# Mutating a nanobody against ribonuclease VapC

The target is VapC, a ribonuclease from Pseudomonadota. The site in question is formed by two largely helical stretches of its chain and their adjoining loops.

Target sequence: MRYMLDTNICIYLIKNDPAHVAKKFAHLNYGDAVISVITLAELRFGAFISKYREQEEQAILGLLEDIPVLSFDETITFSYAKLRAAIPDRRKDALDRLIAAHAVAADCILVTNNEADFKDYPNLTWENWVSGC

Starting nanobody: QVQLVESGGGLVQPRGSLRLSCAASGFLRYFMEMSWYRQAPGKEREMVSTIYGAYGITNYSDSVKGRFTISRDNAKNTVYLHMNSLKPEDTAVYYCNAGGDEDGPWGQGTQVTVSS

In silico complex, binder last:
Amino acid sequence: MRYMLDTNICIYLIKNDPAHVAKKFAHLNYGDAVISVITLAELRFGAFISKYREQEEQAILGLLEDIPVLSFDETITFSYAKLRAAIPDRRKDALDRLIAAHAVAADCILVTNNEADFKDYPNLTWENWVSGC
Amino acid sequence: QVQLVESGGGLVQPRGSLRLSCAASGFLRYFMEMSWYRQAPGKEREMVSTIYGAYGITNYSDSVKGRFTISRDNAKNTVYLHMNSLKPEDTAVYYCNAGGDEDGPWGQGTQVTVSS
Repeated sequence: MRYMLDTNICIYLIKNDPAHVAKKFAHLNYGDAVISVITLAELRFGAFISKYREQEEQAILGLLEDIPVLSFDETITFSYAKLRAAIPDRRKDALDRLIAAHAVAADCILVTNNEADFKDYPNLTWENWVSGC
Repeated sequence: QVQLVESGGGLVQPRGSLRLSCAASGFLRYFMEMSWYRQAPGKEREMVSTIYGAYGITNYSDSVKGRFTISRDNAKNTVYLHMNSLKPEDTAVYYCNAGGDEDGPWGQGTQVTVSS
């Protein structure tokens, strides 16, 4: 069983707030939690525009030592097409759709605190580590 | 689950120093809170120090601030507690904890005795 952490969960982990996220993470083995390269891109953008850029970049380096990054390659595009076709008229964030497709293609449980954005995607399994406290 | 083994305890004179080690059997991660606790006879276990995050953000109980230093070496899967200016009231069994969870994992403990 492997988890894919969304961007906000990574931020909660870095800040240790809520602490329950870090407690769940601590019980996992290395490789049980991964992030999409899309999540890494969002984290790097946030750090790049931050007043505390150096601190946030160091936090990302620490995250990358703790958590593998999965590349978004061409094999994932098939899952993307299926997910988008299933919800063609819904208003969905494009980055969320890419992350959902990545989680499905990689056979990961998506960890998010915003399950409303993801609950309608077919074949997507998700957990909320914040509300499960 | 990580297994923890403490070492470095012993008998020491007041104002002396000790370094405790906590060896982890598994891969230590930056975003796993590592802690030292201690328990004196007849008392409840109390937090001594914690370390978390890529910067190694530390916290200390008031009773040990300025005397004890926690550090972490993830390449060696080891956490340290450097204890200086030891006092008889520091006498206790010292425990290492991972993940900030009272349910564990905990080490077996290492006895520190500061002679009066």

Residues are numbered sequentially along each chain, not by an antibody scheme. All structures and outcomes here come from computational prediction, with no assay behind them. Each mutant is compared with the parent, the best design so far, and mutations are always in the binder.

## Aspartate in place of Phe31

What happens with aspartate in place of Phe31, in CDR1? The modelled interaction gets much weaker. Phe31 nestles among the target's Leu13, Ile14, Phe25, Gly62 and Leu63, and its backbone hydrogen-bonds to the target's Asp66. The mutant has no reliable placement, probably because a small charged group suits this greasy pocket poorly.

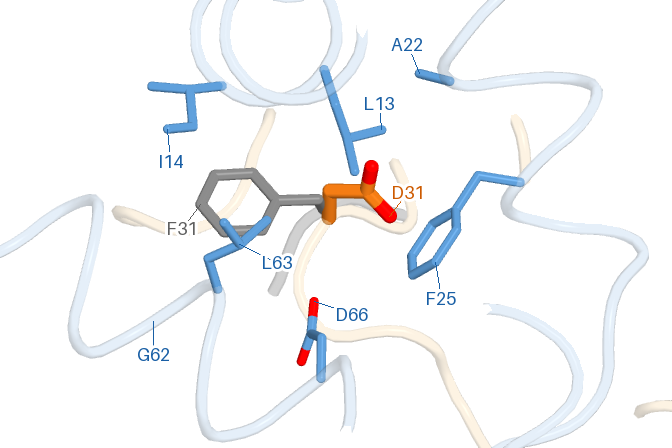
Aspartate in place of Phe31, overlaid on the parent's pose near target Leu13, Phe25 and Leu63, with the old side chain gray, the new one orange and target residues blue. Dashes in these pictures mark polar contacts in a single prediction; the discussion ignores those that don't recur across predictions.

## Valine in place of Met32

And valine in place of Met32, next door? It comes out far ahead in the prediction and becomes the parent. Methionine only grazes the target's Ala26, whereas valine rests against both Phe25 and Ala26. A compact, branched side chain seems to fit this nonpolar patch better, even though the binder's Arg29 loses its hydrogen bond to the target's Ala26 backbone.

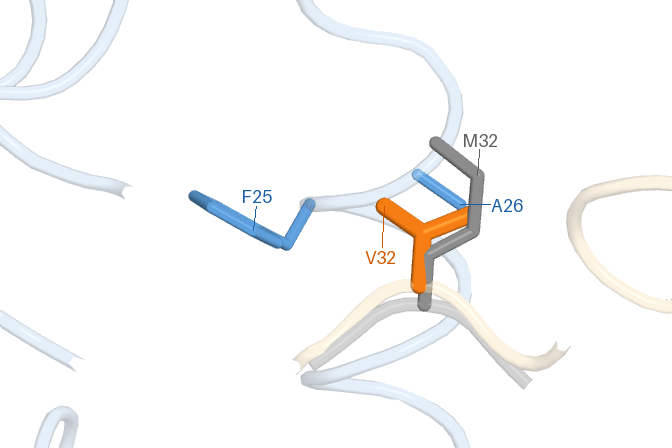
Valine in place of Met32, with target Phe25 and Ala26.

## Phenylalanine in place of Gly99

How does CDR3 take phenylalanine in place of Gly99? This mutant underperforms in silico. Glycine brushes the target's Lys23 and Ala26, while the ring lies against Ala26 and His27. The binder's Arg29 regains its bond to Ala26, but its Asp101 loses a hydrogen bond to His27, so the added bulk may disturb the loop.

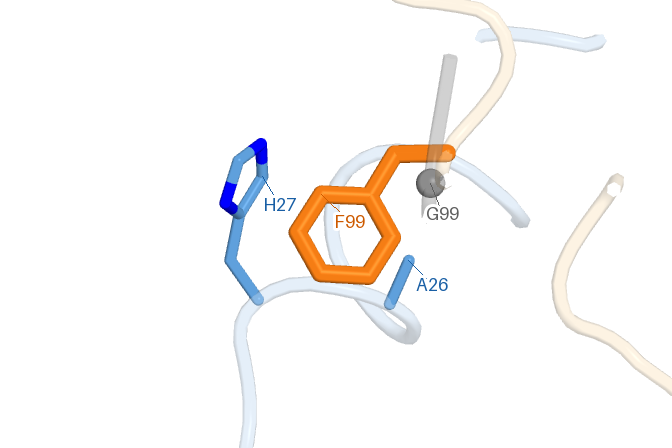
Phenylalanine in place of Gly99, with target Ala26 and His27.

## Alanine in place of Arg29

What does alanine in place of Arg29 do to CDR1? It is expected to hurt badly. Arginine hydrogen-bonds to the backbone of the target's Phe25 and Leu28 and leans on Phe25 and Asp66. A methyl group has neither that reach nor any hydrogen-bond donor, which may be why no dependable pose emerges.

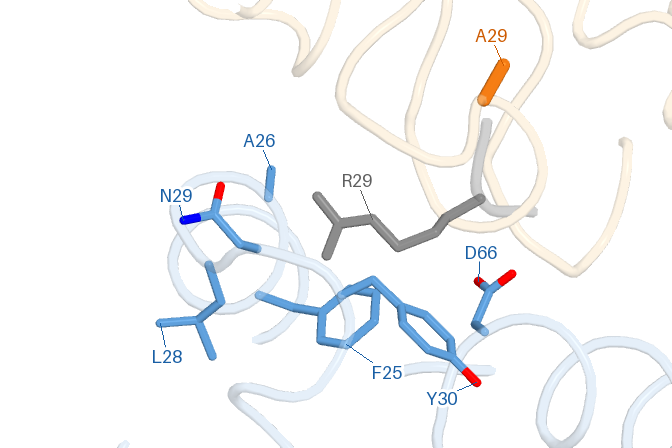
Alanine in place of Arg29, overlaid on the parent's pose near target Phe25, Leu28 and Asp66.

## Serine in place of Arg29

Is a polar choice, serine in place of Arg29, any different? It too falls far behind in the prediction, and its position on the target is uncertain. A hydroxyl can donate a hydrogen bond, but this one is probably too short to reach the carbonyls that arginine finds.

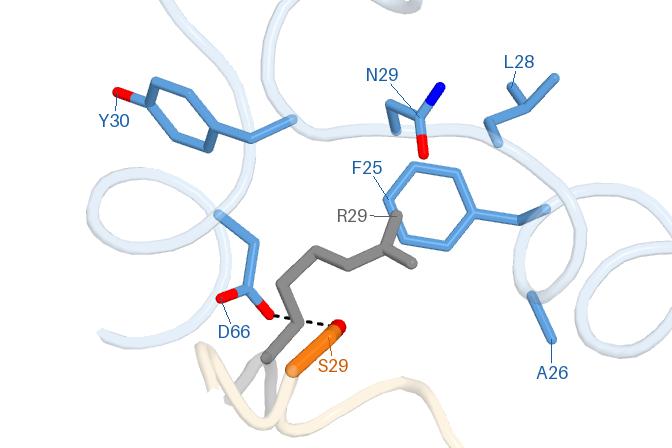
Serine in place of Arg29, with target Phe25, Leu28 and Asp66.

## Isoleucine in place of Arg29

What about isoleucine in place of Arg29? The modelled interaction weakens sharply, with no trustworthy pose. Isoleucine could imitate the hydrocarbon part of arginine, but it offers neither donors for the target's backbone nor a positive charge near its Asp66.

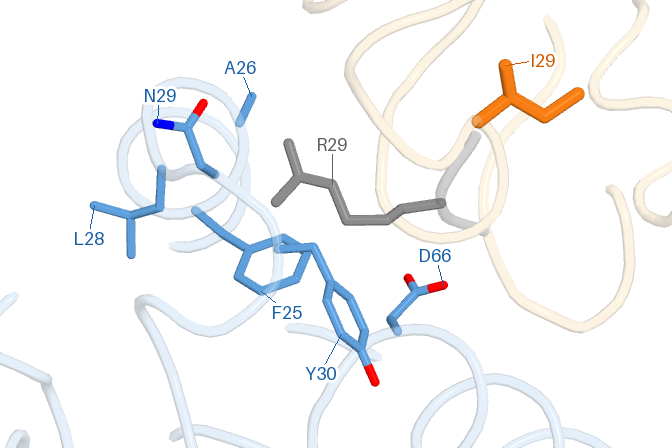
Isoleucine in place of Arg29, overlaid on the parent's pose near target Phe25, Leu28 and Asp66.

## Aspartate in place of Gly100

Back in CDR3, what follows from aspartate in place of Gly100? The mutant underperforms by a wide margin in silico. Glycine's backbone hydrogen-bonds to the target's Lys23, which aspartate hardly contacts despite their opposite charges. The binder's Asp101 also loses its bond to His27, although Arg29 recovers the one to Ala26. The loop may need a shape that glycine adopts more easily.

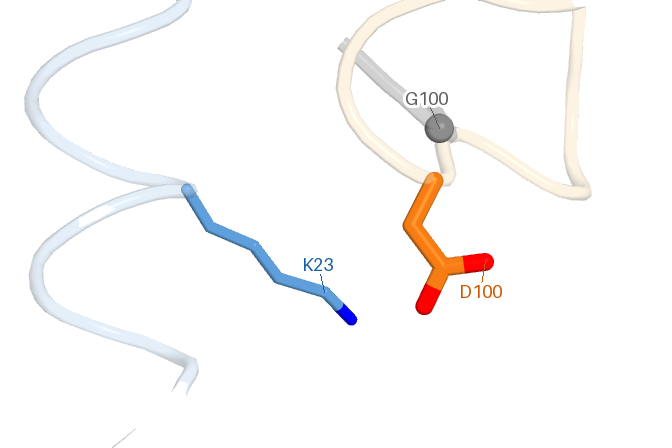
Aspartate in place of Gly100, with target Lys23.

## Tryptophan in place of Arg29

How does a large ring fare, tryptophan in place of Arg29? It is expected to hurt considerably. Tryptophan lies against the target's Phe25, Asn29, Tyr30 and Asp66 and hydrogen-bonds to the Ala26 backbone. Arginine's bonds to Phe25 and Leu28 disappear, however, as does the bond from the binder's Tyr55 to the target's Gln55. Broader contact apparently cannot replace arginine's geometry and charge.

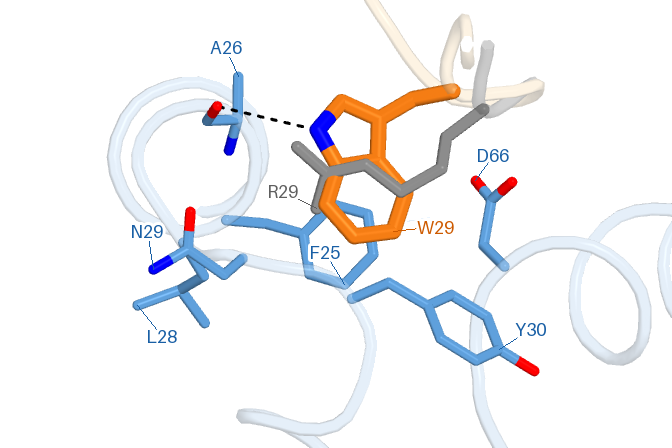
Tryptophan in place of Arg29, with target Phe25, Ala26, Asn29, Tyr30 and Asp66.

## Serine in place of Tyr55

Turning to CDR2, what does serine in place of Tyr55 bring? A much weaker modelled interaction. Tyrosine sits against the target's Gln55 and Gln58 and hydrogen-bonds to the Gln55 backbone. Serine keeps a hydroxyl but probably cannot span that helical surface, and the mutant finds no convincing placement.

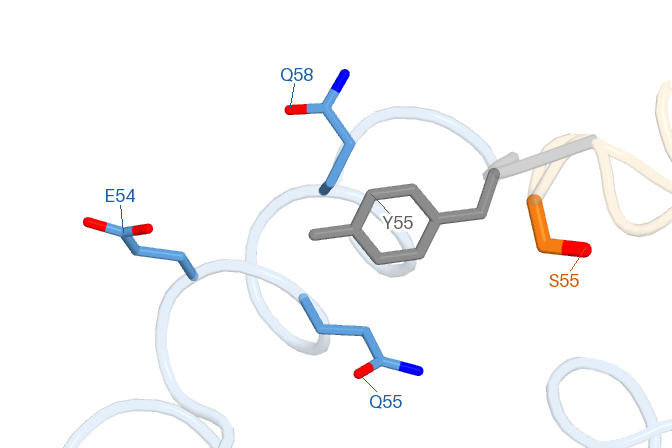
Serine in place of Tyr55, overlaid on the parent's pose near target Glu54, Gln55 and Gln58.

## Tryptophan in place of Phe31

What if the aromatic grows, with tryptophan in place of Phe31? This comes out far behind in the prediction. No reliable pose is available to inspect, but the pocket lined by the target's Leu13, Phe25 and Leu63 may be too tight for a double ring.

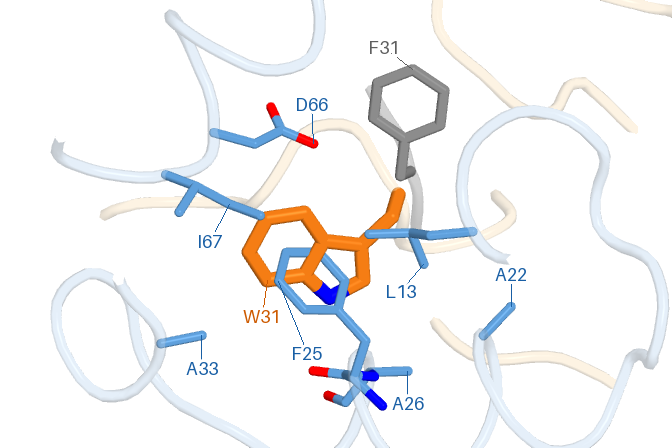
Tryptophan in place of Phe31, overlaid on the parent's pose near target Leu13, Phe25 and Asp66.

## Phenylalanine in place of Arg29

And phenylalanine in place of Arg29? It underperforms severely in silico, leaving the pose in doubt. The ring has bulk but no way to hydrogen-bond to the target's Phe25 and Leu28 backbone, which fits the idea that arginine's charged tip matters.

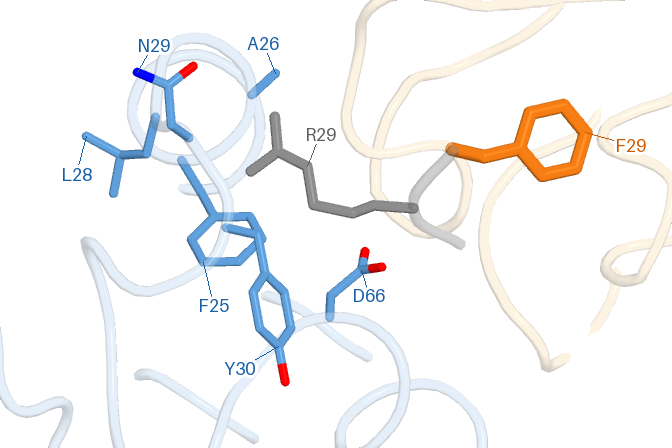
Phenylalanine in place of Arg29, with target Phe25, Leu28 and Asp66.

## Leucine in place of Tyr55

What do we get from leucine in place of Tyr55? The modelled interaction gets stronger, and this mutant, which keeps Val32, is the new parent. Leucine gives up tyrosine's hydrogen bond but still rests against the target's Gln55 and Gln58, and the backbone of the binder's Ala54 gains a bond to Gln58. Taken with the serine result, this suggests that the position needs some nonpolar bulk more than a hydroxyl.

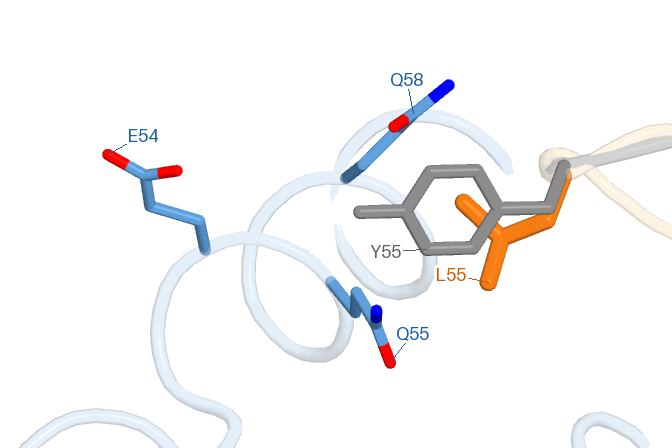
Leucine in place of Tyr55, with target Glu54, Gln55 and Gln58.

## Methionine in place of Leu28

Does methionine in place of the binder's Leu28 matter? The prediction is essentially unchanged, so leucine stays. Neither side chain keeps up a contact with the target, which presumably makes the exchange immaterial to the interface.

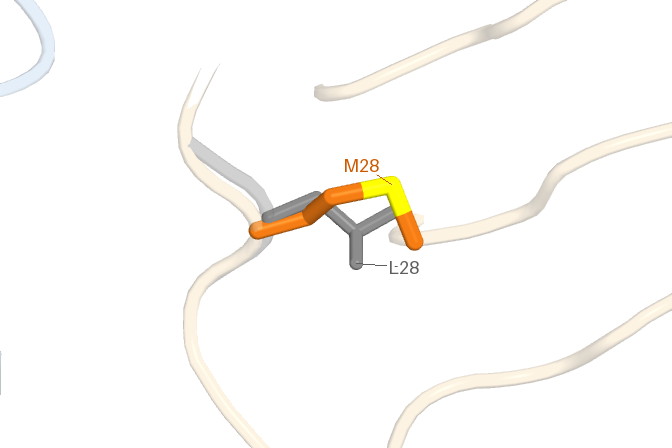
Methionine in place of the binder's Leu28, with no target residue near enough to draw.

## Glycine in place of Ala54

What is one methyl group worth, with glycine in place of Ala54? Removing it is expected to hurt a great deal. Alanine's backbone bond to the target's Gln58 goes, and glycine merely skims Gly62. In CDR3, the binder's Gly100 also loses its bond to Lys23. A more flexible CDR2 might hold its position less well, though the contacts do not explain the distant loss.

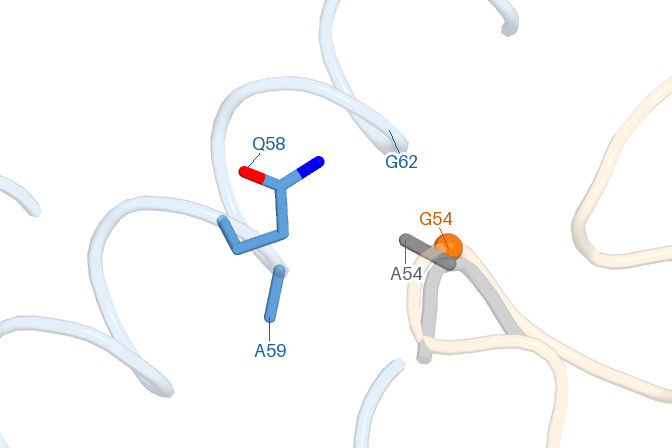
Glycine in place of Ala54, with target Gln58, Ala59 and Gly62.

## Phenylalanine in place of Gly99, revisited

How does phenylalanine in place of Gly99 fare on the present parent? It again comes out behind in the prediction. Here the backbones of Gly99 and Gly100 hydrogen-bond to the target's Lys23, and both lose that link as the ring settles against Ala26 and His27. The binder's Phe27 gains contact with the target's Glu65, but Val32 parts from Phe25. The ring seems to shift the fit well beyond its own loop.

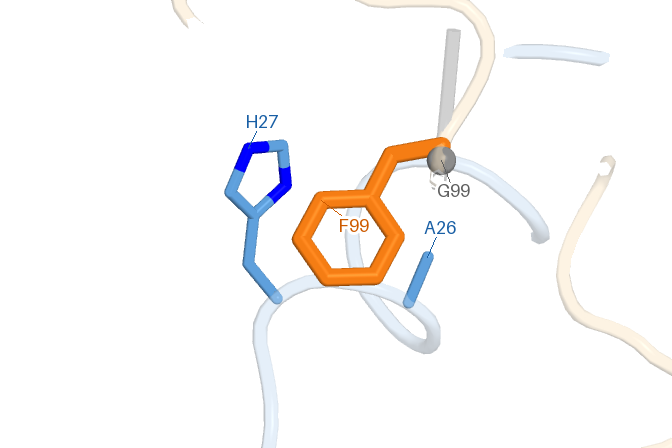
Phenylalanine in place of Gly99, with target Ala26 and His27.

## Leucine in place of Tyr52

What happens at another CDR2 tyrosine, with leucine in place of Tyr52? The modelled interaction becomes far weaker, and no pose can be trusted. Tyr52 hydrogen-bonds to the backbone of the target's Leu13 and lies against Asn16 and Ala22. Leucine lacks both ring and hydroxyl, and this mutant cannot tell us which is missed more.

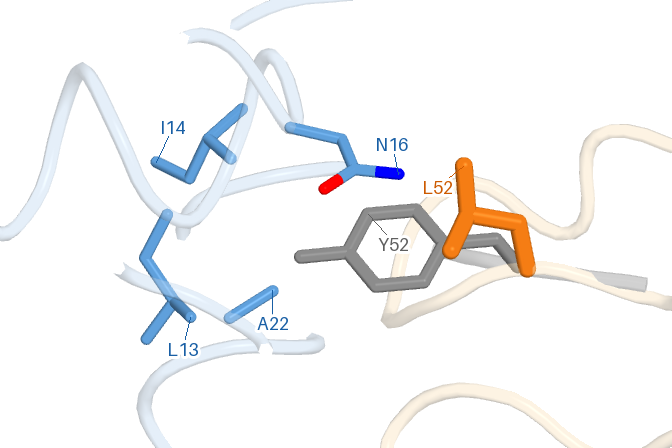
Leucine in place of Tyr52, overlaid on the parent's pose near target Leu13, Asn16 and Ala22.

## Isoleucine in place of Arg29, revisited

Does the present parent respond differently to isoleucine in place of Arg29? No, it again trails far behind in silico, without a dependable placement. Arginine makes the same bonds to the target's Phe25 and Leu28 in this parent, and Leu55 apparently cannot make up for their loss.

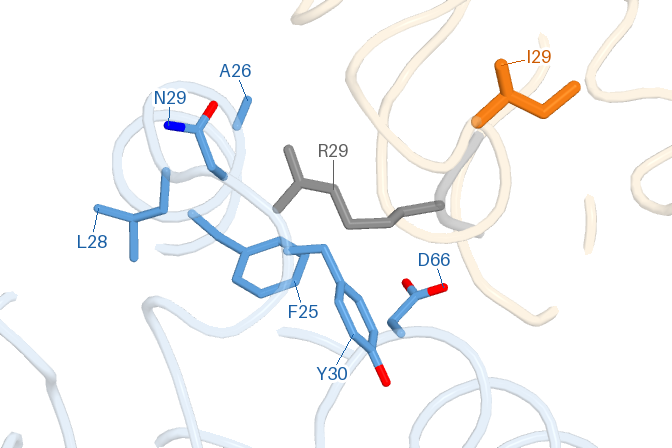
Isoleucine in place of Arg29, overlaid on the parent's pose near target Phe25, Leu28 and Asp66.

## Leucine in place of Phe31

What about a smaller hydrophobe, leucine in place of Phe31? It is expected to hurt substantially. Leucine keeps the backbone bond to the target's Asp66 and touches Leu13, Phe25, Leu63 and Asp66, but no longer reaches Ile14 or Gly62. The binder's Gly100 loses its bond to Lys23 as well. With aspartate and tryptophan also behind, the pocket seems to select size and shape along with hydrophobicity.

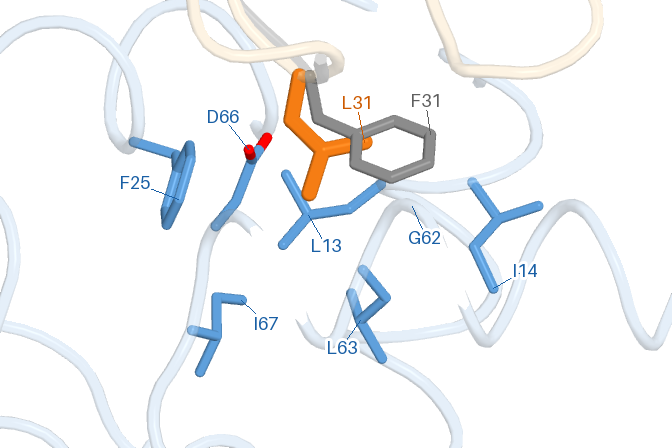
Leucine in place of Phe31, with target Leu13, Ile14, Phe25, Gly62 and Leu63.

## What the predictions favor

The best design carries valine in place of Met32 and leucine in place of Tyr55. It comes out far ahead of the start in the prediction, although its modelled interface is only moderately confident.

Final sequence: QVQLVESGGGLVQPRGSLRLSCAASGFLRYFVEMSWYRQAPGKEREMVSTIYGALGITNYSDSVKGRFTISRDNAKNTVYLHMNSLKPEDTAVYYCNAGGDEDGPWGQGTQVTVSS

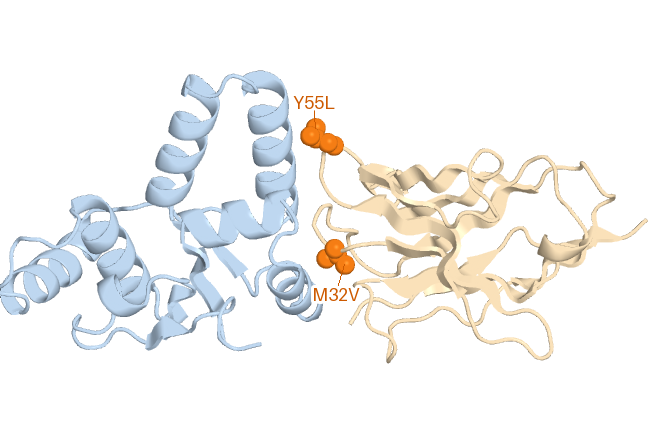
The whole final complex, with the target pale blue, the binder pale orange and the side chains that differ from the start as orange spheres.

So what does VapC want from a binder? In CDR1, the predictions favor phenylalanine at 31 to fill the pocket around the target's Leu13, Ile14, Phe25 and Leu63, and arginine at 29 to reach the backbone of its Phe25 and Leu28. A compact valine at 32 suits the target's Phe25 and Ala26. The binder's Tyr30 also contacts Gly62, Glu65 and Asp66, but goes untested.

In CDR2, they favor tyrosine at 52, alanine over glycine at 54, and a medium-sized nonpolar side chain at 55 against the target's Gln55 and Gln58. In CDR3, glycines at 99 and 100 let the backbone meet the target's Lys23, while Asp101 bonds to its His27.

The changes to avoid, by these predictions, are charge or a different size at 31, uncharged substitutes at 29, smaller residues at 52 and 54, a very short side chain at 55, and a ring or acid on the CDR3 glycines, where new side chains come at the cost of existing hydrogen bonds.